# Minibinder design review: SmbP

The target is the metal-binding protein SmbP from Gammaproteobacteria.

Target sequence: MKMKKISTVASSAILALMISGNVFAAENAEGVKEHMGLTLEKTKEAQAAAAAGNKEECVKSIKAAKQHYKEVTGDAAGKPLQDAVKVLKVGQEECEKGDTQKAASTLTEVVSAIDKINAAVK

Starting binder sequence: LSRQWRRRIMRELRRLIQQGAQQPVPQDDFDSLEWMLADEDFDDATLARILQKQATNIGRRAGFSRRTQRRLGRLIRRRIFW

Computed backbone of the complex, before any changes:
Amino acid sequence: MKMKKISTVASSAILALMISGNVFAAENAEGVKEHMGLTLEKTKEAQAAAAAGNKEECVKSIKAAKQHYKEVTGDAAGKPLQDAVKVLKVGQEECEKGDTQKAASTLTEVVSAIDKINAAVK
Amino acid sequence: LSRQWRRRIMRELRRLIQQGAQQPVPQDDFDSLEWMLADEDFDDATLARILQKQATNIGRRAGFSRRTQRRLGRLIRRRIFW
Repeated sequence: MKMKKISTVASSAILALMISGNVFAAENAEGVKEHMGLTLEKTKEAQAAAAAGNKEECVKSIKAAKQHYKEVTGDAAGKPLQDAVKVLKVGQEECEKGDTQKAASTLTEVVSAIDKINAAVK
Repeated sequence: LSRQWRRRIMRELRRLIQQGAQQPVPQDDFDSLEWMLADEDFDDATLARILQKQATNIGRRAGFSRRTQRRLGRLIRRRIFW
């Protein structure tokens, strides 16, 4: 059988363009909202764990927030988010040292900052 | 990828971003990027994707020209495909 399907060649070209385009492609708004929402959720979990004195769960939840924050691009990734991330880093350090009550206060500030960003992104 | 290779690409990325910036780039932006990446092993493709996203964010805030953005993209590809 000698049926030539252009779709196979087109599929290869589309895949190559998708890989190259993914490096510079604009982030879709739905993906940004999802990652920002999960960043907020995981930061709230970290704040609650710190308030409960659970440093291990605090650190775990902050690392989960980082998984989503690192995917955020576009308008959501402006100075307000960068400022919030600096404070989130401080919160992680405080939890790692076992200073969980101080971390809870620090993470409350981060939750507030991210909540404002998420309200503006919607 | 080794931690040593990761540190090298981060230094080169910082140099390129600083060279292309039309306004000062706070050290905290680079510290946050390193912190964000510190606790994970990435394959080369995933690392390149994350670096491109975050470098684009930093560069946009710093007023990157399109030429500088293209140079940054070429650098990240070269390091992934060496």

All structures and binding outcomes here are computed predictions, and none has been measured in an experiment.

Mutant 1. With D28A+R77W, the interface is predicted to bind far worse than that of the starting design, which serves as the baseline. Binder D28, on helix 2, lies against target K86 and forms a salt bridge with it, while binder R77, on helix 4, only grazes target F24. The mutant cannot be placed reliably on the target. Alanine has no charge to offer the lysine, a plausible cause, although the new tryptophan may also contribute.

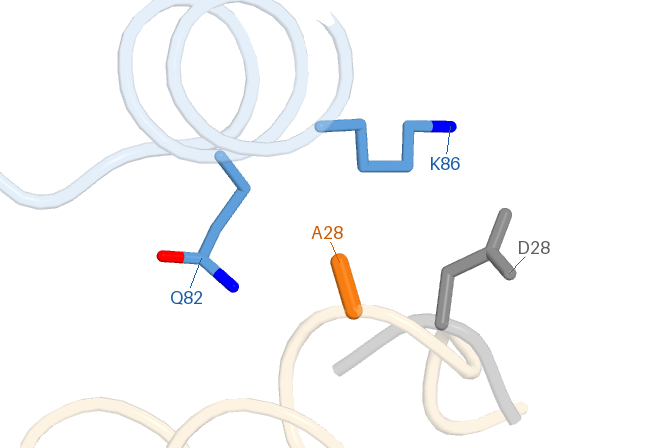
Binder edit D28A near target Q82 and K86, overlaid on the baseline pose, with the old side chain gray, the new one orange and target residues blue. Here and below, any dashes link polar atoms that lie close in one sampled model; some don't hold up in repeat predictions, and the text doesn't count them.

Mutant 2. Between the baseline and W35K+Q52T, the better predicted binder is the baseline, by a wide margin. Binder W35, on helix 2, touches target I62, K66, V85, L88, K89 and Q92, with hydrogen bonds to Q92 and the K66 backbone. Binder Q52, on helix 3, rests on target F24. No dependable pose emerges. Lysine probably suits a patch of aliphatic and positive side chains poorly, but its effect is not separated from that of Q52T.

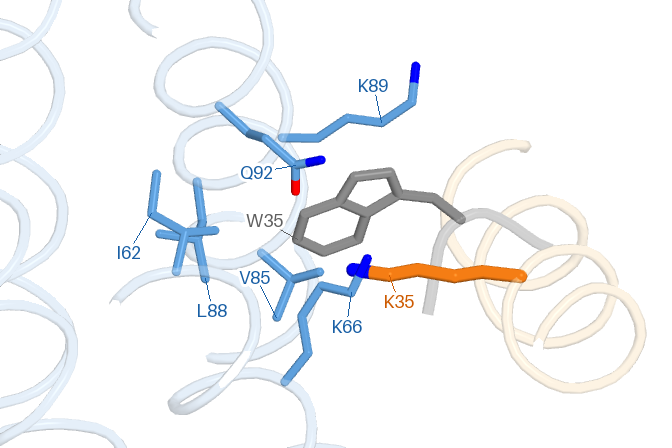
Binder edit W35K, overlaid on the baseline pose, among target I62, K66, V85, L88, K89 and Q92.

Mutant 3. The predicted effect of D28Y+R49H is reduced target engagement. Each edit replaces a salt-bridging residue: binder D28 pairs with target K86, and binder R49, on helix 3, with target E71. Tyrosine is neutral and histidine mostly so, which suggests poorer charge matching, though the pose is too uncertain to show what either does.

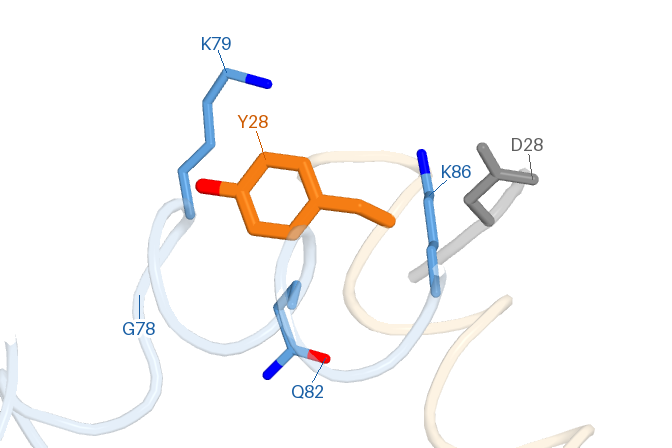
Binder edit D28Y with target G78, K79, Q82 and K86.

Mutant 4. With D29E+W35F, the binder is expected to hold the target about as well as before, and the baseline stays. The smaller ring of binder F35 sits on target V85, K86 and K89, without the hydrogen bonds made by tryptophan. Binder position 29, on helix 2, goes from brushing target Q82 to brushing G74. As the pose shifts, binder D39 gains a salt bridge to target K89, while binder R49 loses its bridge to target E71 and binder K53 comes off target T73. These gains and losses may roughly cancel.

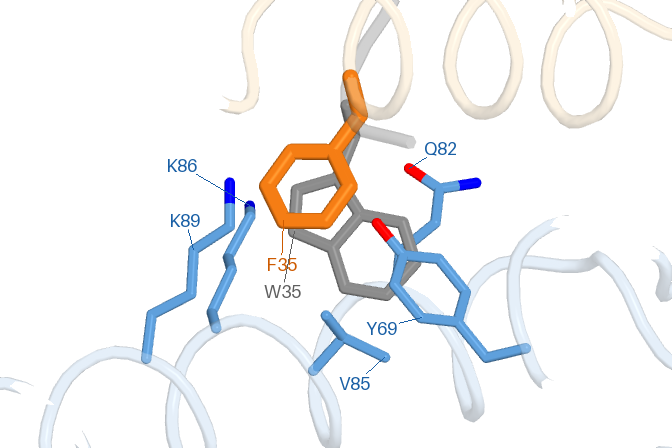
Binder edit W35F with target Y69, Q82, V85, K86 and K89, the old binder superposed on the new pose.

Mutant 5. With E40D+K53N, predicted binding weakens sharply. In the baseline, binder loop residue E40 hydrogen-bonds to target Q67 and pairs with target K70. Binder K53, on helix 3, forms salt bridges with target E27 and E71 and lies against E71 and T73. Both replacements are shorter and might fall short of those partners, but without a trustworthy pose the loss cannot be assigned to either.

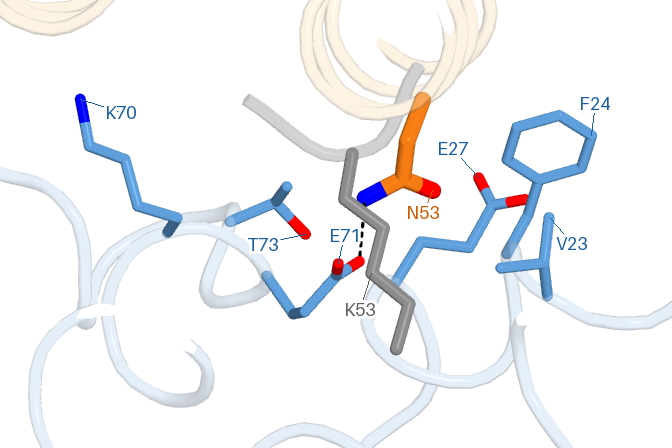
Binder edit K53N with target V23, F24, E27, K70, E71 and T73.

Mutant 6. Adding D39S+G73M is expected to make binding much weaker. Binder loop residue D39 forms a salt bridge with target K66, and binder G73, on helix 4, makes only glancing contact with target F24. The mutant has no well-defined placement. Serine gives up the charge pair, and methionine adds bulk where there was no side chain, so either could be responsible.

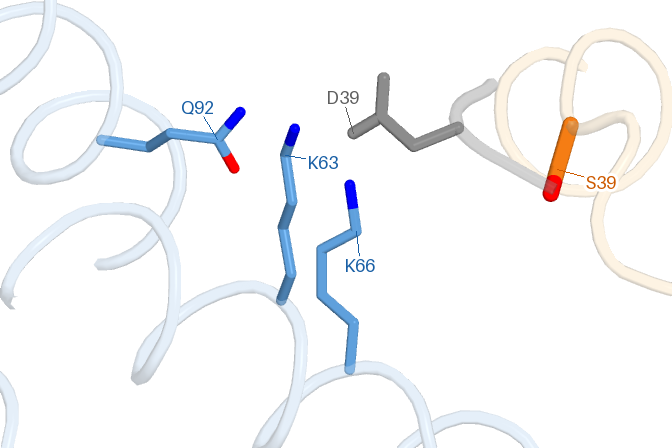
Binder edit D39S, overlaid on the baseline pose, with target K63, K66 and Q92.

Mutant 7. For W35F+N57Y, the modelled interface binds worse than the baseline. Binder N57, on helix 3, hydrogen-bonds to the backbone of target V72 and nestles against T73 and A77 in the same loop. The new contacts cannot be read with confidence. Since W35F is tolerated alongside D29E, suspicion falls on a tyrosine too large for this loop, although the smaller ring at binder position 35 may share the blame.

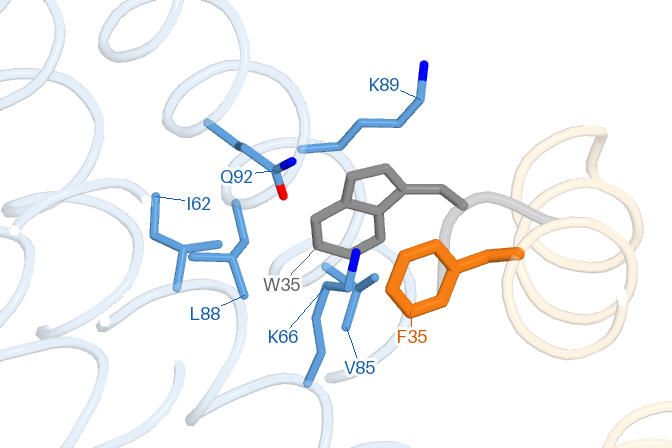
Binder edit W35F, overlaid on the baseline pose, with target I62, K66, V85, L88, K89 and Q92.

Mutant 8. Between the baseline and W5T+S32I, the better predicted binder is the mutant, by far, and it becomes the baseline. Binder S32, on helix 2, scarcely reaches target Q82, V85 and K86, whereas isoleucine settles against target Y69, Q82 and K86. The pose adjusts, and binder M36 gains contact with target K66. Binder position 5, on helix 1, has no persistent contact before or after. The likeliest explanation is that a branched hydrophobic side chain fills space that serine leaves open, though neither edit is tested alone.

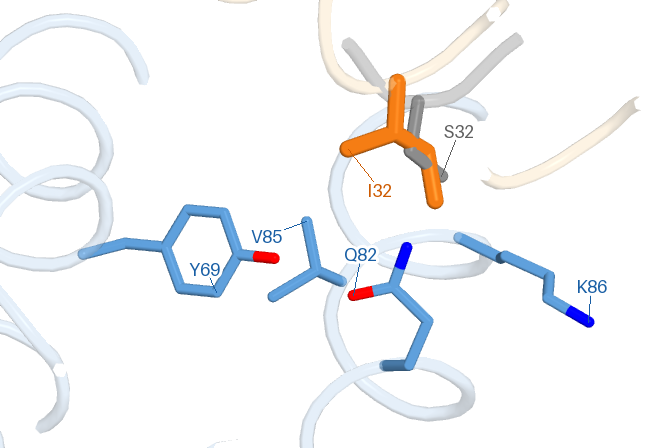
Binder edit S32I with target Y69, Q82, V85 and K86.

Mutant 9. The computed effect of D29L+D31Y is greatly reduced engagement relative to the new baseline. There, binder D29 hydrogen-bonds to target Q82, whereas leucine touches target G78. Binder position 31, also on helix 2 and previously out of steady contact, now meets target V85 and K86 and makes a backbone hydrogen bond with Q82. In the shifted pose, binder D28 and I32 stop packing against target K86, and binder W35 loses its backbone hydrogen bond with target K66. Binder D28 gains a salt bridge to target K79 but approaches the like charge of target D83. The added contacts apparently fail to repay the disruption.

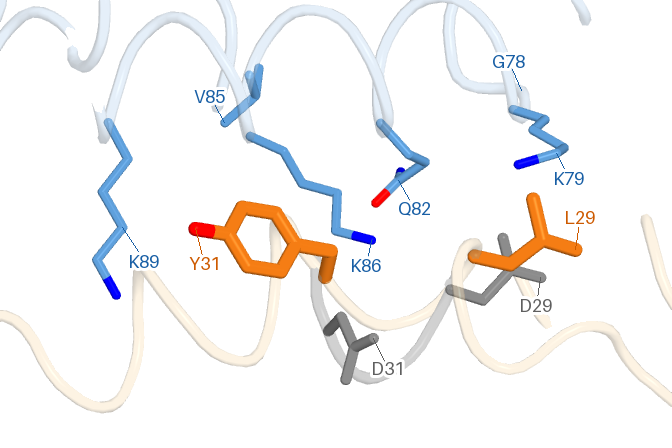
Binder edits D29L+D31Y with target G78, K79, Q82, V85, K86 and K89, the old binder superposed on the new pose.

Mutant 10. With W35F+F81Y, the binder is predicted to hold the target far less tightly. It adopts a different pose, in which binder F35 touches target Q82 and V85 in place of the tryptophan's partners, target I62, K66, L88, K89 and Q92. Binder position 81, on helix 4, makes no lasting contact in either form. The tryptophan's broad ring and hydrogen bonding may help fix this baseline's pose, even though mutant 4 accommodates phenylalanine in another background.

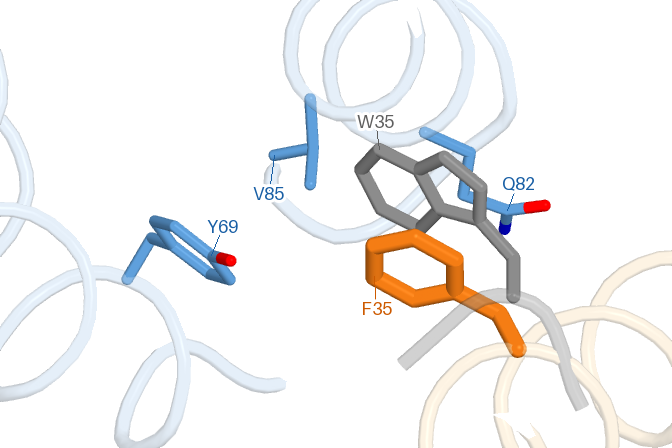
Binder edit W35F with target Y69, Q82 and V85, the old binder superposed on the new pose.

Mutant 11. With E40K+R61K, modelled binding drops steeply. Reversing the charge at binder position 40 removes its links to target Q67 and K70. At binder position 61, on helix 3, lysine keeps the hydrogen bond to the target A77 backbone but lacks arginine's contacts with target G78 and Q82. The pose moves, costing binder W35 its hydrogen bonds, while binder D41 gains a salt bridge to target K63. Repulsion from target lysines and the loss of arginine's broad polar head are both plausible causes.

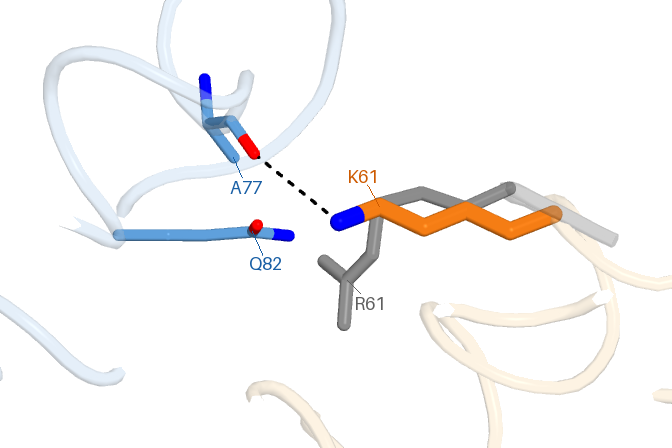
Binder edit R61K with target A77 and Q82, the old binder superposed on the new pose.

Mutant 12. Adding D29H+K53N is predicted to make binding far weaker. Binder H29 preserves the hydrogen bond and packing with target Q82. Binder N53 still touches target T73 but gives up the salt bridge and packing with E71. The pose also shifts, drawing binder R61 away from target A77 and G78. That looser hold on the target loop may matter, but it cannot be traced to one edit.

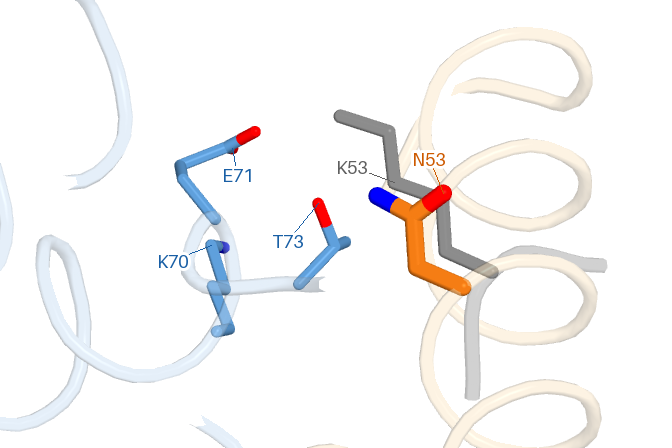
Binder edit K53N with target K70, E71 and T73, the old binder superposed on the new pose.

Mutant 13. For I32D+K53T, the interface is computed to bind far worse, and no reliable pose is found. Binder I32 had been packed among target Y69, Q82 and K86, and binder K53 against target E71 and T73. Aspartate puts a short, charged group at a site that seems to favor hydrophobic bulk, while threonine cannot make the salt bridge. Their separate costs are unknown.

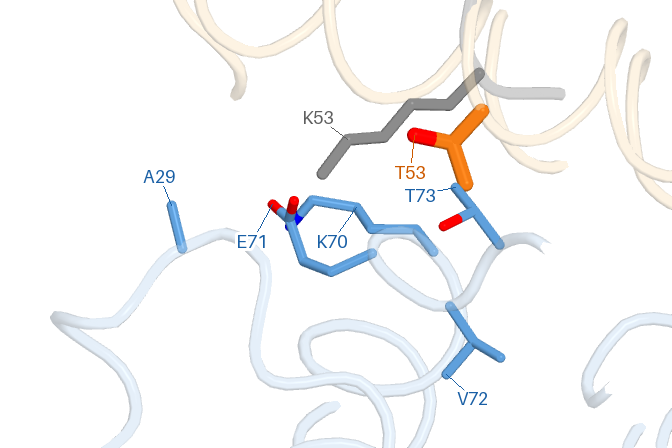
Binder edit K53T, overlaid on the baseline pose, with target A29, K70, E71, V72 and T73.

Mutant 14. Between the baseline and I50E+K53N, the predictions strongly prefer the baseline. Binder I50, on helix 3, leans on target K70, presumably along the lysine's hydrocarbon stem. Glutamate offers less nonpolar surface and adds negative charge just as target E71 loses its partner, binder K53. This remains an inference, because the mutant's placement is unresolved.

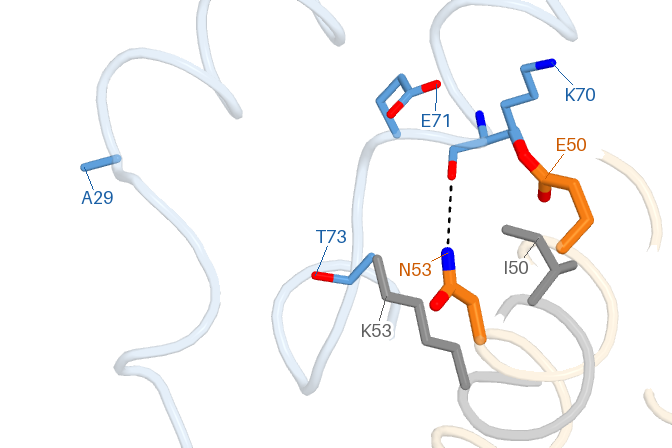
Binder edits I50E+K53N with target A29, K70, E71 and T73.

Mutant 15. The predicted effect of W35K+M36E is a large fall in engagement. In the baseline, binder W35 spans the target helices bearing K66 and K89, and binder M36 lies on target K66, Y69 and K70. The mutant finds no convincing pose. Charging both neighbors probably strips helix 2 of much of its hydrophobic face, a loss that nearby target lysines do not appear to offset by attracting the glutamate.

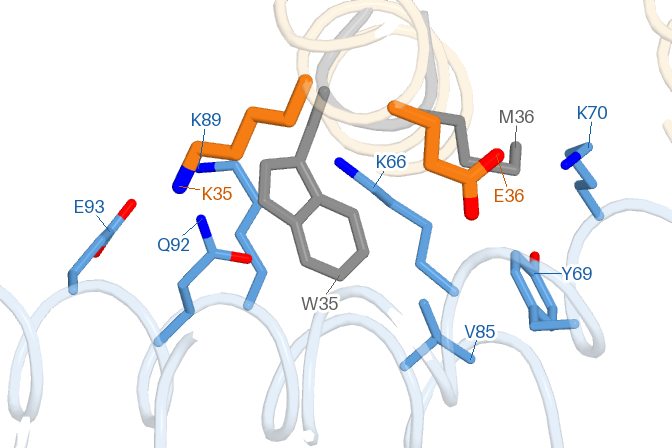
Binder edits W35K+M36E, overlaid on the baseline pose, with target K66, Y69, K70, V85, K89, Q92 and E93.

Mutant 16. With W35E+R61H, the binder is expected to grip the target much less firmly, and its position becomes uncertain. Glutamate cannot reproduce the aromatic packing of binder W35, and histidine may be too short for the contacts of binder R61 with target A77, G78 and Q82. Mutants with either charge at binder position 35 fare badly, which suggests that ring surface matters there, although each carries a second edit.

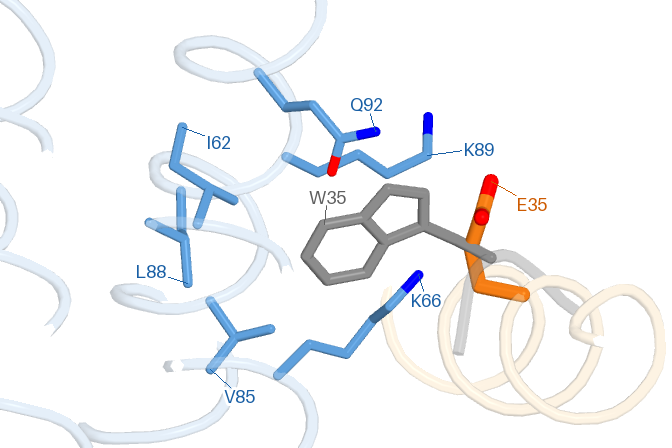
Binder edit W35E, overlaid on the baseline pose, with target I62, K66, V85, L88, K89 and Q92.

Mutant 17. With L16F+K53N, predicted binding improves, and both edits join the baseline. Binder N53 loses the salt bridge to target E71, keeps contact with T73 and adds a hydrogen bond to the target K70 backbone. Binder position 16, on helix 1, has no steady contact either way. In the shifted pose, binder D41 pairs with target K63 and binder F42 rests on target K66. Against that, binder W35 loses its backbone hydrogen bond, binder E40 loses its salt bridge, and binder D28 nears target D83. K53N also appears in mutants 5, 12 and 14, all far worse, so its value seems to depend on context. Binder F16 might act through internal packing, but the contacts do not settle this.

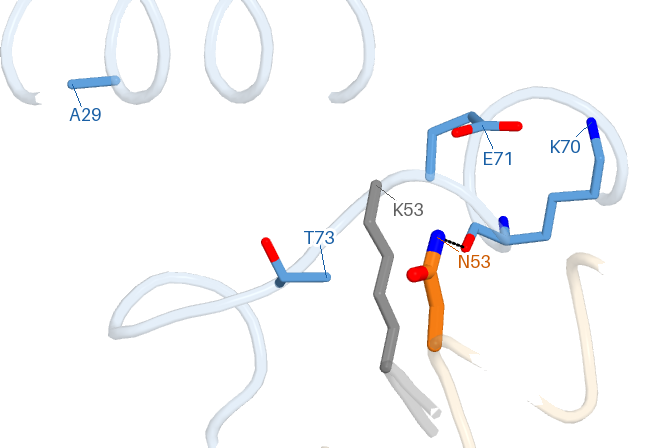
Binder edit K53N with target A29, K70, E71 and T73.

Mutant 18. Adding Q54Y+R60Y is expected to make binding much weaker, so the baseline stands. On helix 3, binder Q54 hydrogen-bonds to target Y69 and the K70 backbone. Tyrosine stays against Y69 but trades those bonds for one to target Q82. Binder R60 bonds to the target G74 backbone and forms a salt bridge with target D75, whereas its replacement makes no stable contact. Binder I32 also comes off target Y69, and binder N57 off target A77. Bulky rings seem a poor substitute for this polar network.

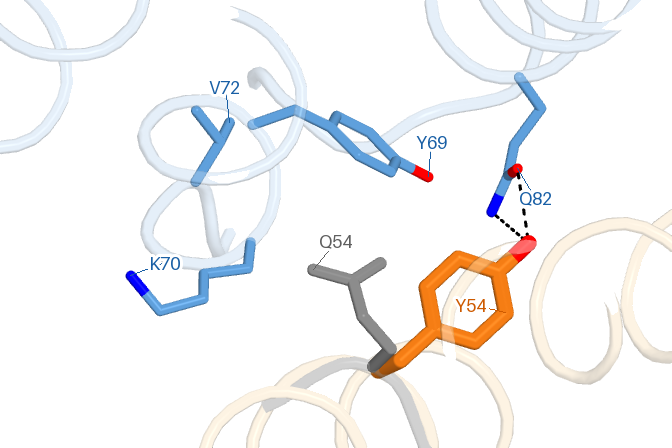
Binder edit Q54Y with target Y69, K70, V72 and Q82.

The best design of the series is mutant 17, carrying W5T+L16F+S32I+K53N. It is predicted to bind far better than the start, with a confidently modelled interface.

Final binder sequence: LSRQTRRRIMRELRRFIQQGAQQPVPQDDFDILEWMLADEDFDDATLARILQNQATNIGRRAGFSRRTQRRLGRLIRRRIFW

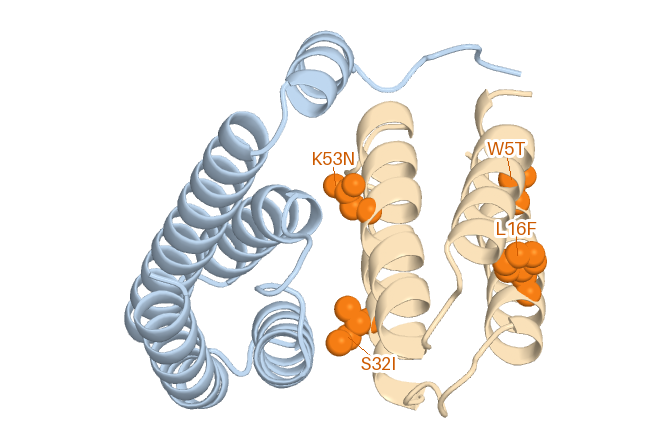
The whole final complex, with the target pale blue, the binder pale orange and side chains that differ from the start as orange spheres.

The predictions favor a hydrophobic face on binder helix 2: I32 against target Y69, Q82, V85 and K86, W35 against target K66, L88, K89 and Q92, and M36 against target K66, Y69 and K70. Binder F42 and I50 extend that packing. Acidic residues flank it, with binder D28 pairing with target K86, binder D39 with target K63 and K66, and binder D41 with target K63.

Along binder helix 3, they favor polar side chains that reach the target backbone: the amides N53, Q54 and N57 for target K70 and V72, and the arginines R60 and R61 for target G74 and A77. Binder R49 and R60 also match the charges of target E71 and D75. Asparagine at binder position 53 is favored only in the company of F16, and phenylalanine at 35 is tolerated only alongside D29E in the starting background.

Because every mutant pairs two edits, the warnings for single positions are inferences. The predictions argue against charge at binder positions 32, 35, 36 and 50, against removing or reversing the acids at 28, 39 and 40, and against tyrosine in place of the hydrogen-bonding residues at 54, 57 and 60.